A helical minibinder against a Branchiostoma hepatic lectin-like protein

The starting design is a 70-residue minibinder that lays two helices against the hepatic lectin-like protein of Branchiostoma. All structures and binding effects described here are computed predictions, and experiments might show something different.

The target, possibly a single domain of the protein: MTIIFAECTPFQGKCYSVSETPGSYDQAKQECNDRGGILAVIKDQMTQDFLLQLLSVDNKDAWIGLADEQDTGQWQWSDGTTLDSNAYTSWANDEPNGNGNCIHLWPPVGFHWDDMGCSSTTYHICQFTF

The starting binder: MLKELRKESKDLLNEFHEAGMENEDPEIKKEFFAKMEEAGGDLEAATTVEDYQALIVKLKALIAEVKALN

The two are predicted to dock like this:
């Protein structure tokens, strides 16, 4: 049983937190899961814009819950759904370019999505359901 | 060659971002992040070898500048 401290910011029926420490993608997943959440899922522009605002406070680079960890050629969200051809996306220009199998919000390009090696370390965003 | 230069540009952008994050002065950080965003725009607009080569030179100078202030 985990008592969730209110160290997250509510938005549209979910709550989001930006990590205090960087880590690998696996470490980020584990940290969210240990708190009863998952890495953030972004399925519309409003959520993307909100998370941009959260990250811009400290200008943090952050993992989100989009990855192709099994290298299948298919991006999958942390909630188990697949990124299909009609889905909302916020890829940076010319991304994904094959640099990695894990996705982060990348500050130099306005926090758009970029693929990066999953063992790289950066901050992360967890989401929680109320 | 374009793929390799783009990767080097992205690696340098990340290095610049990390170095700017280390500065504790909010006004200096603000200037670094503004220059970071400009360089990110240059990356997104780049299409030629010359574009990437110019960006790499610019980023190396920016990294040297920010590390001197940290």
């Amino acid at each position: 049983m985990t008592i969730i401290f209110a160290e997250c910011t509510p938005f549209q029926g979910k709550c989001y937190s930006v990590s205090e420490t960087p880590g690998s993608y696996d470490q980020a997943k584990q940290e969210c899961n240990d708190r009863g959440g998952i890495l953030a899922v972004i399925k519309d522009q409003m959520t993307q814009d909100f998370l941009l605002q959260l990250l811009s406070v400290d200008n943090k680079d952050a993992w989100i819950g989009l990855a192709d960890e099994q290298d299948t050629g298919q991006w999958q969200w942390s909630d188990g759904t697949t990124l299909d051809s009609n889905a909302y996306t916020s890829w940076a220009n010319d991304e994904p370019n094959g640099n990695g199998n894990c996705i982060h919000l990348w500050p130099p390009v306005g926090f758009h999505w970029d693929d990066m090696g999953c063992s790289s370390t950066t901050y992360h965003i967890c989401q929680f359901t109320f | 060659m374009l793929k390799e230069l783009r990767k080097e540009s992205k690696d340098l952008l990340n290095e610049f971002h990390e170095a700017g994050m280390e500065n504790e002065d909010p006004e200096i950080k603000k200037e670094f992040f503004a220059k970071m965003e400009e360089a990110g725009g240059d990356l997104e607009a780049a299409t030629t070898v010359e574009d990437y080569q110019a960006l790499i030179v610019k980023l190396k100078a920016l990294i040297a500048e920010v590390k001197a202030l940290n």

The binder's L13, M36 and L43 gather around a nonpolar patch formed by target W106, P107 and P108. On one flank, binder R6 and K10 form salt bridges with target E95, and K10 also pairs with target D114. On the other, binder H17, M21 and F33 meet target N59. Each mutant is made from the best binder so far, called the parent sequence, and compared with it.

E44Q alters a helix 2 glutamate that hydrogen bonds to the backbone of target N93 and rests against target V109. For this mutant, predicted affinity holds steady, and the parent sequence stays. Glutamine keeps those contacts and adds a hydrogen bond from its own backbone to N93, so the charge seems dispensable.

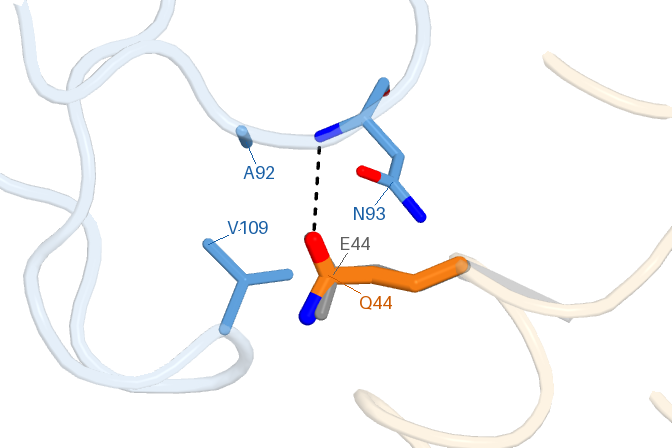
E44Q, with the old side chain in gray, the new in orange, and target A92, N93 and V109 in blue. Dashes in these pictures mark polar contacts in a single prediction; the text goes by what most predictions agree on, which may be fewer bonds.

The binder is changed by G40K, at a helix 2 glycine that grazes target P108 and V109. What follows for predicted binding is severe impairment. The mutant has no reliable placement on the target, perhaps because lysine cannot fit where the helix passes this loop.

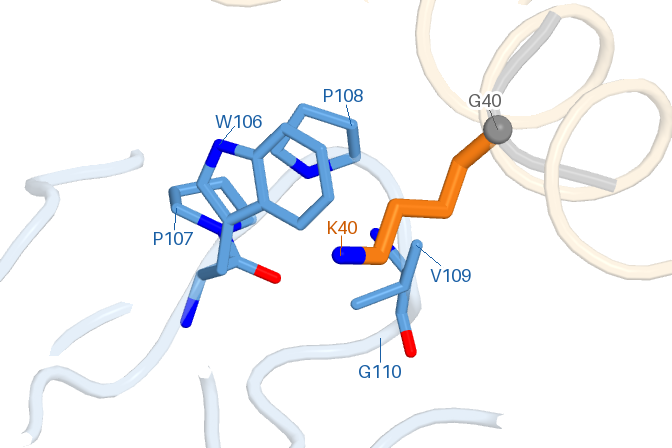
G40K laid onto the parent's pose, beside target W106 through G110.

E44I puts a branched hydrocarbon in place of the glutamate contacting target N93 and V109. The mutant is predicted to be a worse binder than the parent sequence. Its bound arrangement is uncertain, but the site may prefer a polar side chain, as both glutamate and glutamine are.

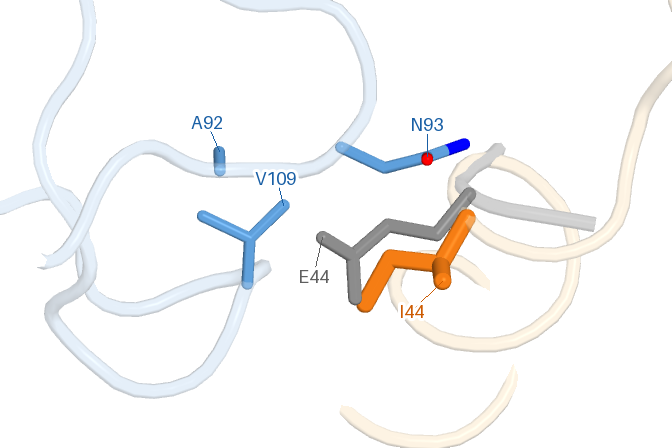
E44I beside target A92, N93 and V109.

E37F replaces a helix 2 glutamate that only brushes target P108. Predicted affinity improves, and the mutant becomes the parent sequence. The ring lies against target N59, P107, P108 and F111, probably covering nonpolar surface that glutamate leaves unused. Elsewhere, binder R6 gains a salt bridge with target D94, and binder H17 reaches target D61.

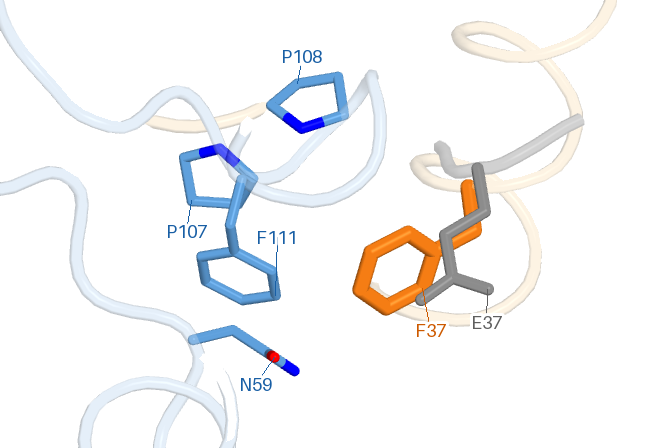
E37F with target N59, P107, P108 and F111.

R6F removes the helix 1 arginine that pairs with target D94 and E95 and hydrogen bonds to the backbone of target N93. The computed result is impaired binding. Phenylalanine merely skims this acidic loop, and the loss of charge pairing and hydrogen bonding is the likely cost.

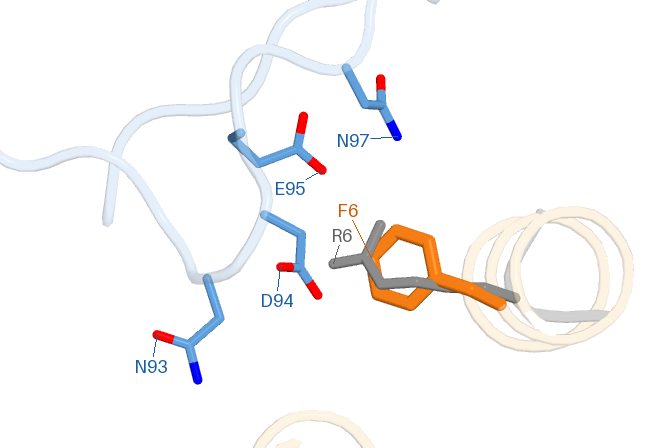
R6F with target N93, D94, E95 and N97.

L13F enlarges a helix 1 leucine seated against target W106 and P108. In the model, this mutant looks like a far worse binder than the parent sequence. No dependable complex emerges, which suggests that the space suits leucine's shape better than a rigid ring.

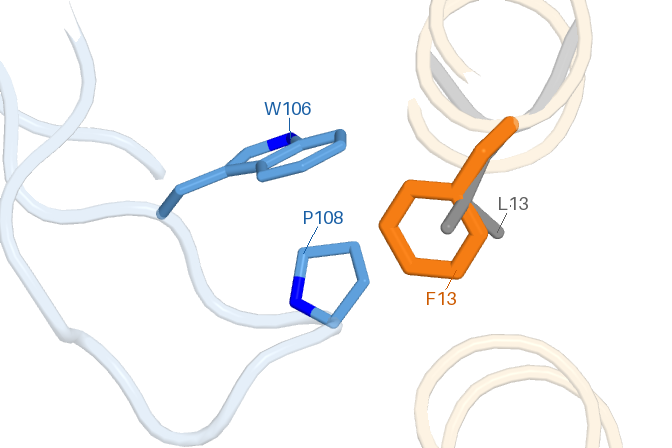
L13F superimposed on the parent's pose, with target W106 and P108.

F37V and G41N together replace the ring lying on target N59, P107, P108 and F111 and a glycine at the edge of P108. Predicted affinity declines sharply. Both new residues make only glancing contact with P108. Losing the ring's packing is a plausible cause, although the asparagine may also contribute.

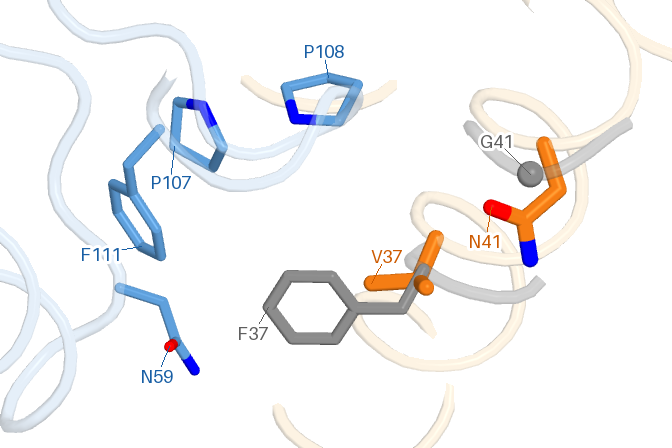
F37V and G41N with target N59, P107, P108 and F111.

The binder is changed by N14S and E44Q, where the asparagine hydrogen bonds to target W106 and the glutamate rests on target N93 and V109. What follows for predicted binding is enhancement, and both substitutions are carried forward. S14 scarcely reaches W106, while Q44 lies against V109, so the contacts do not explain the gain. The neutral result of E44Q in an earlier parent points toward N14S or the combination, but N14S is not tested alone.

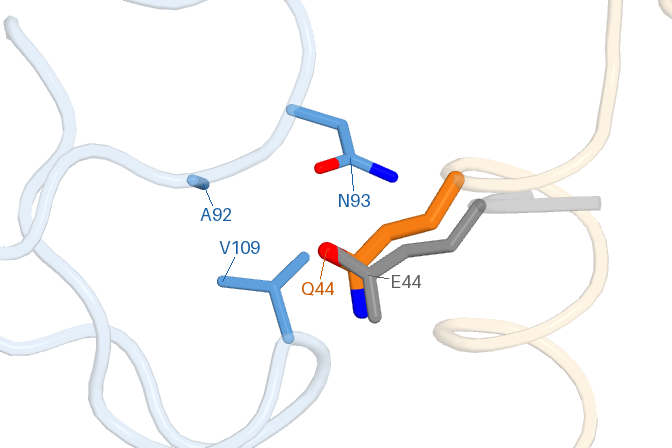
E44Q of the double mutant, with target A92, N93 and V109.

G40E places an acid at the glycine skirting target P108 and V109. The mutant is expected to bind far worse than the parent sequence. Its position on the target is unresolved. Since lysine fares similarly, size is a likelier cause than the sign of the charge.

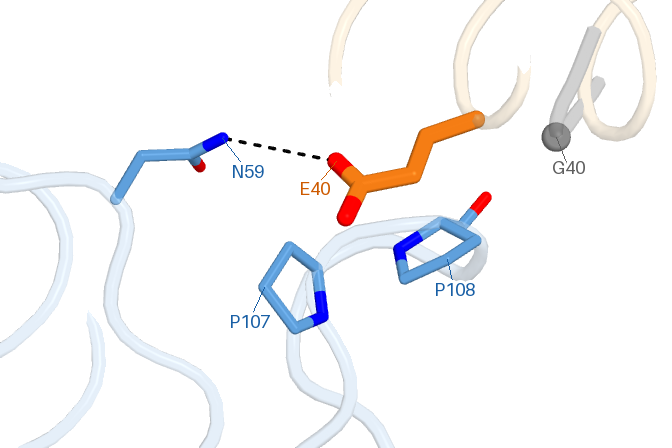
G40E with target N59, P107 and P108.

L13K exchanges the leucine on target W106 and P108 for lysine. Computed affinity falls steeply. The model settles on no trustworthy complex, possibly because a charge would have to be buried against nonpolar rings.

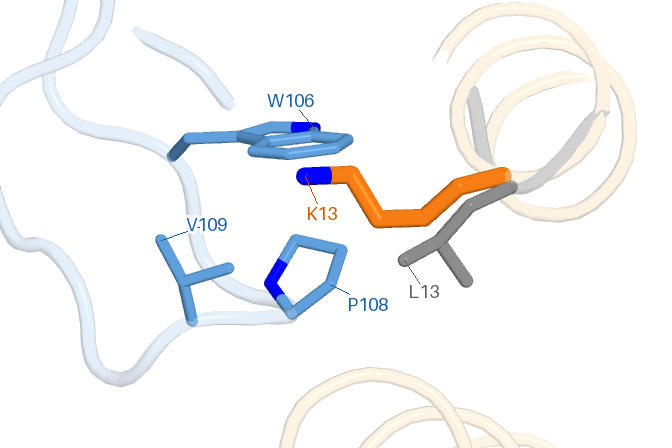
L13K with target W106, P108 and V109.

G20I changes a helix 1 glycine that has no lasting contact with the target. The predicted effect is stronger binding, and I20 joins the parent sequence. Isoleucine makes no consistent contact either, so any benefit appears indirect. It may steady the helix or improve packing within the binder.

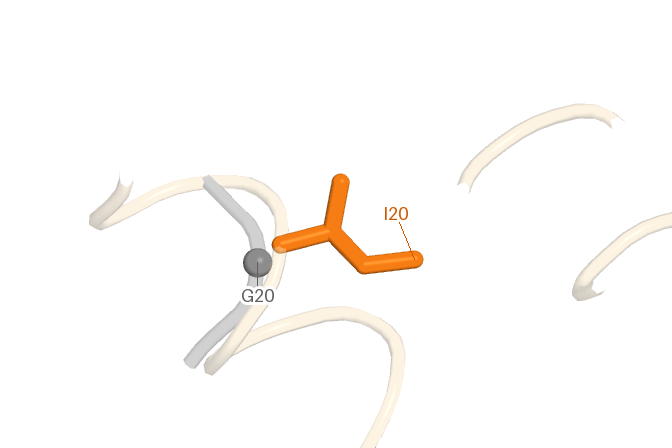
G20I, with no target residue near enough to draw.

H17M and F33Y are made together. The histidine hydrogen bonds to the backbone of target N59 and touches target D61 and P107, while the phenylalanine leans on N59. As modelled, the mutant looks like a worse binder than the parent sequence. M17 contacts target D61, P107 and P108 without the hydrogen bond, and Y33 stays on N59. The missing bond may matter, but its effect cannot be separated from that of tyrosine's hydroxyl.

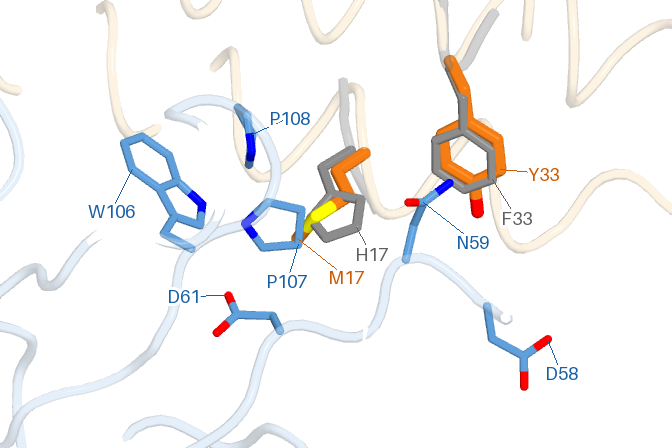
H17M and F33Y with target D58, N59, D61 and W106 through P108.

F33K swaps that helix 2 ring on target N59 for a flexible, charged chain. Predicted affinity declines greatly. Lysine still meets N59, but binder H17 loses contact with target D61. These modest shifts hardly account for the drop, and the ring may also support neighboring binder side chains.

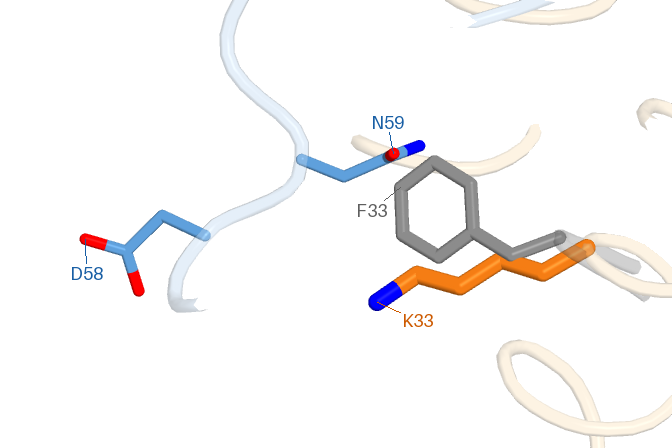
F33K with target D58 and N59.

The binder is changed by M36Y, at a helix 2 methionine lying over target P107 and P108. A large impairment of computed binding follows. Tyrosine keeps both contacts, but binder H17 leaves P107 and binder F37 leaves target F111. The bulkier side chain probably displaces its neighbors.

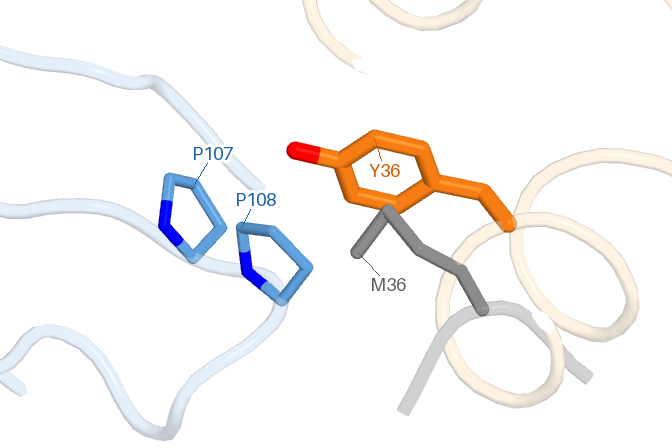
M36Y with target P107 and P108.

G40A adds a methyl group to the glycine bordering target P108 and V109. The mutant is predicted to be a much poorer binder than the parent sequence. Alanine presses on P108, while binder L43 loses target W106 and binder Q44 loses V109. Even a methyl seems to wedge helix 2 away, consistent with the lysine and glutamate results.

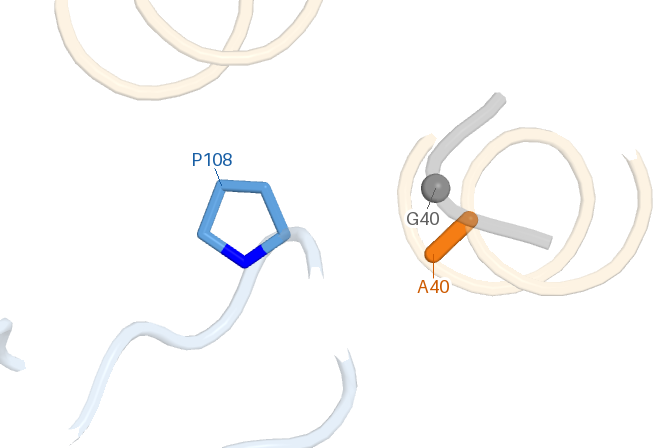
G40A with target P108.

L43W enlarges a helix 2 leucine that contacts target W106. Modelled affinity holds steady, and leucine is retained. Tryptophan reaches target V109 as well as W106, and binder S14 gains a hydrogen bond to W106, but binder R6 loses its salt bridge with target E95. The changes may offset one another.

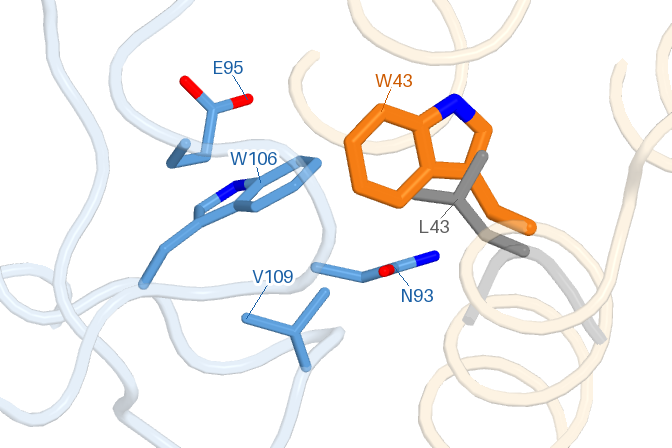
L43W with target N93, E95, W106 and V109.

P26E replaces a helix 2 proline that makes no persistent target contact. There is no net effect on predicted binding, and the parent sequence is unchanged. Glutamate also stays clear of the target, which probably explains the indifference.

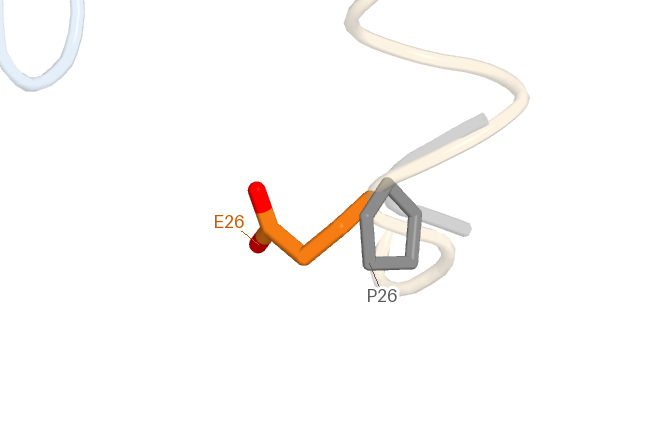
P26E, with no target residue close enough to show.

K10H alters the helix 1 lysine that pairs with target E95 and D114 and lies along target W106. In the prediction, the mutant looks neither better nor worse than the parent sequence, so lysine stays. Histidine keeps the W106 contact and hydrogen bonds to D114, while binder R6 loses its bonds to target N93 and E95. The ring's fit against D114 may compensate for the lost interactions.

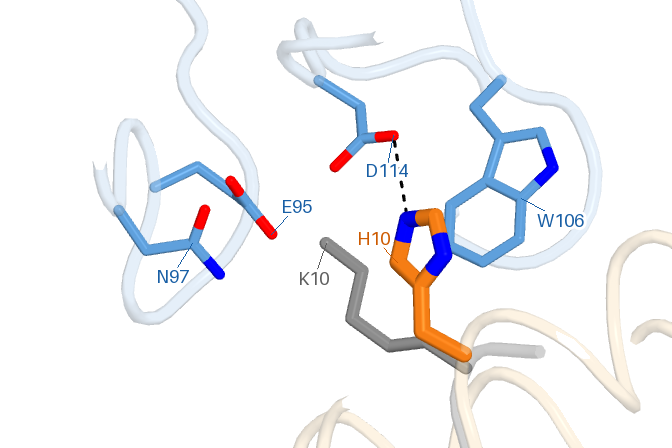
K10H with target E95, N97, W106 and D114.

The best design carries N14S, G20I, E37F and E44Q. It is predicted to bind far better than the starting design, and its interface is modelled with confidence.

The final binder: MLKELRKESKDLLSEFHEAIMENEDPEIKKEFFAKMFEAGGDLQAATTVEDYQALIVKLKALIAEVKALN

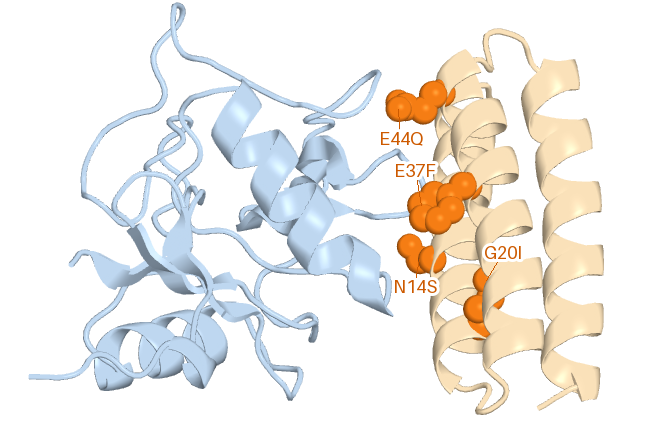
The final complex, with the target pale blue, the binder pale orange, and side chains that differ from the start as orange spheres.

The predictions favor a closely fitted nonpolar surface around target W106, P107 and P108. On the binder, this means leucine at 13, methionine at 36, leucine or tryptophan at 43, and phenylalanine at 37 extending to target F111. Glycine at 40 appears essential for close approach. Larger rings at 13 or 36, lysine at 13 or 33, and every side chain tried at 40 are strongly disfavored.

Around that center, the predictions favor polar partners: arginine at 6 for target D94 and E95, lysine or histidine at 10 for target D114, and glutamine or glutamate rather than isoleucine at 44, beside target N93. Binder H17 and F33 are the preferred pair at target N59. Serine at 14, in company with Q44, and isoleucine at 20 are also favored, although direct contacts explain neither preference.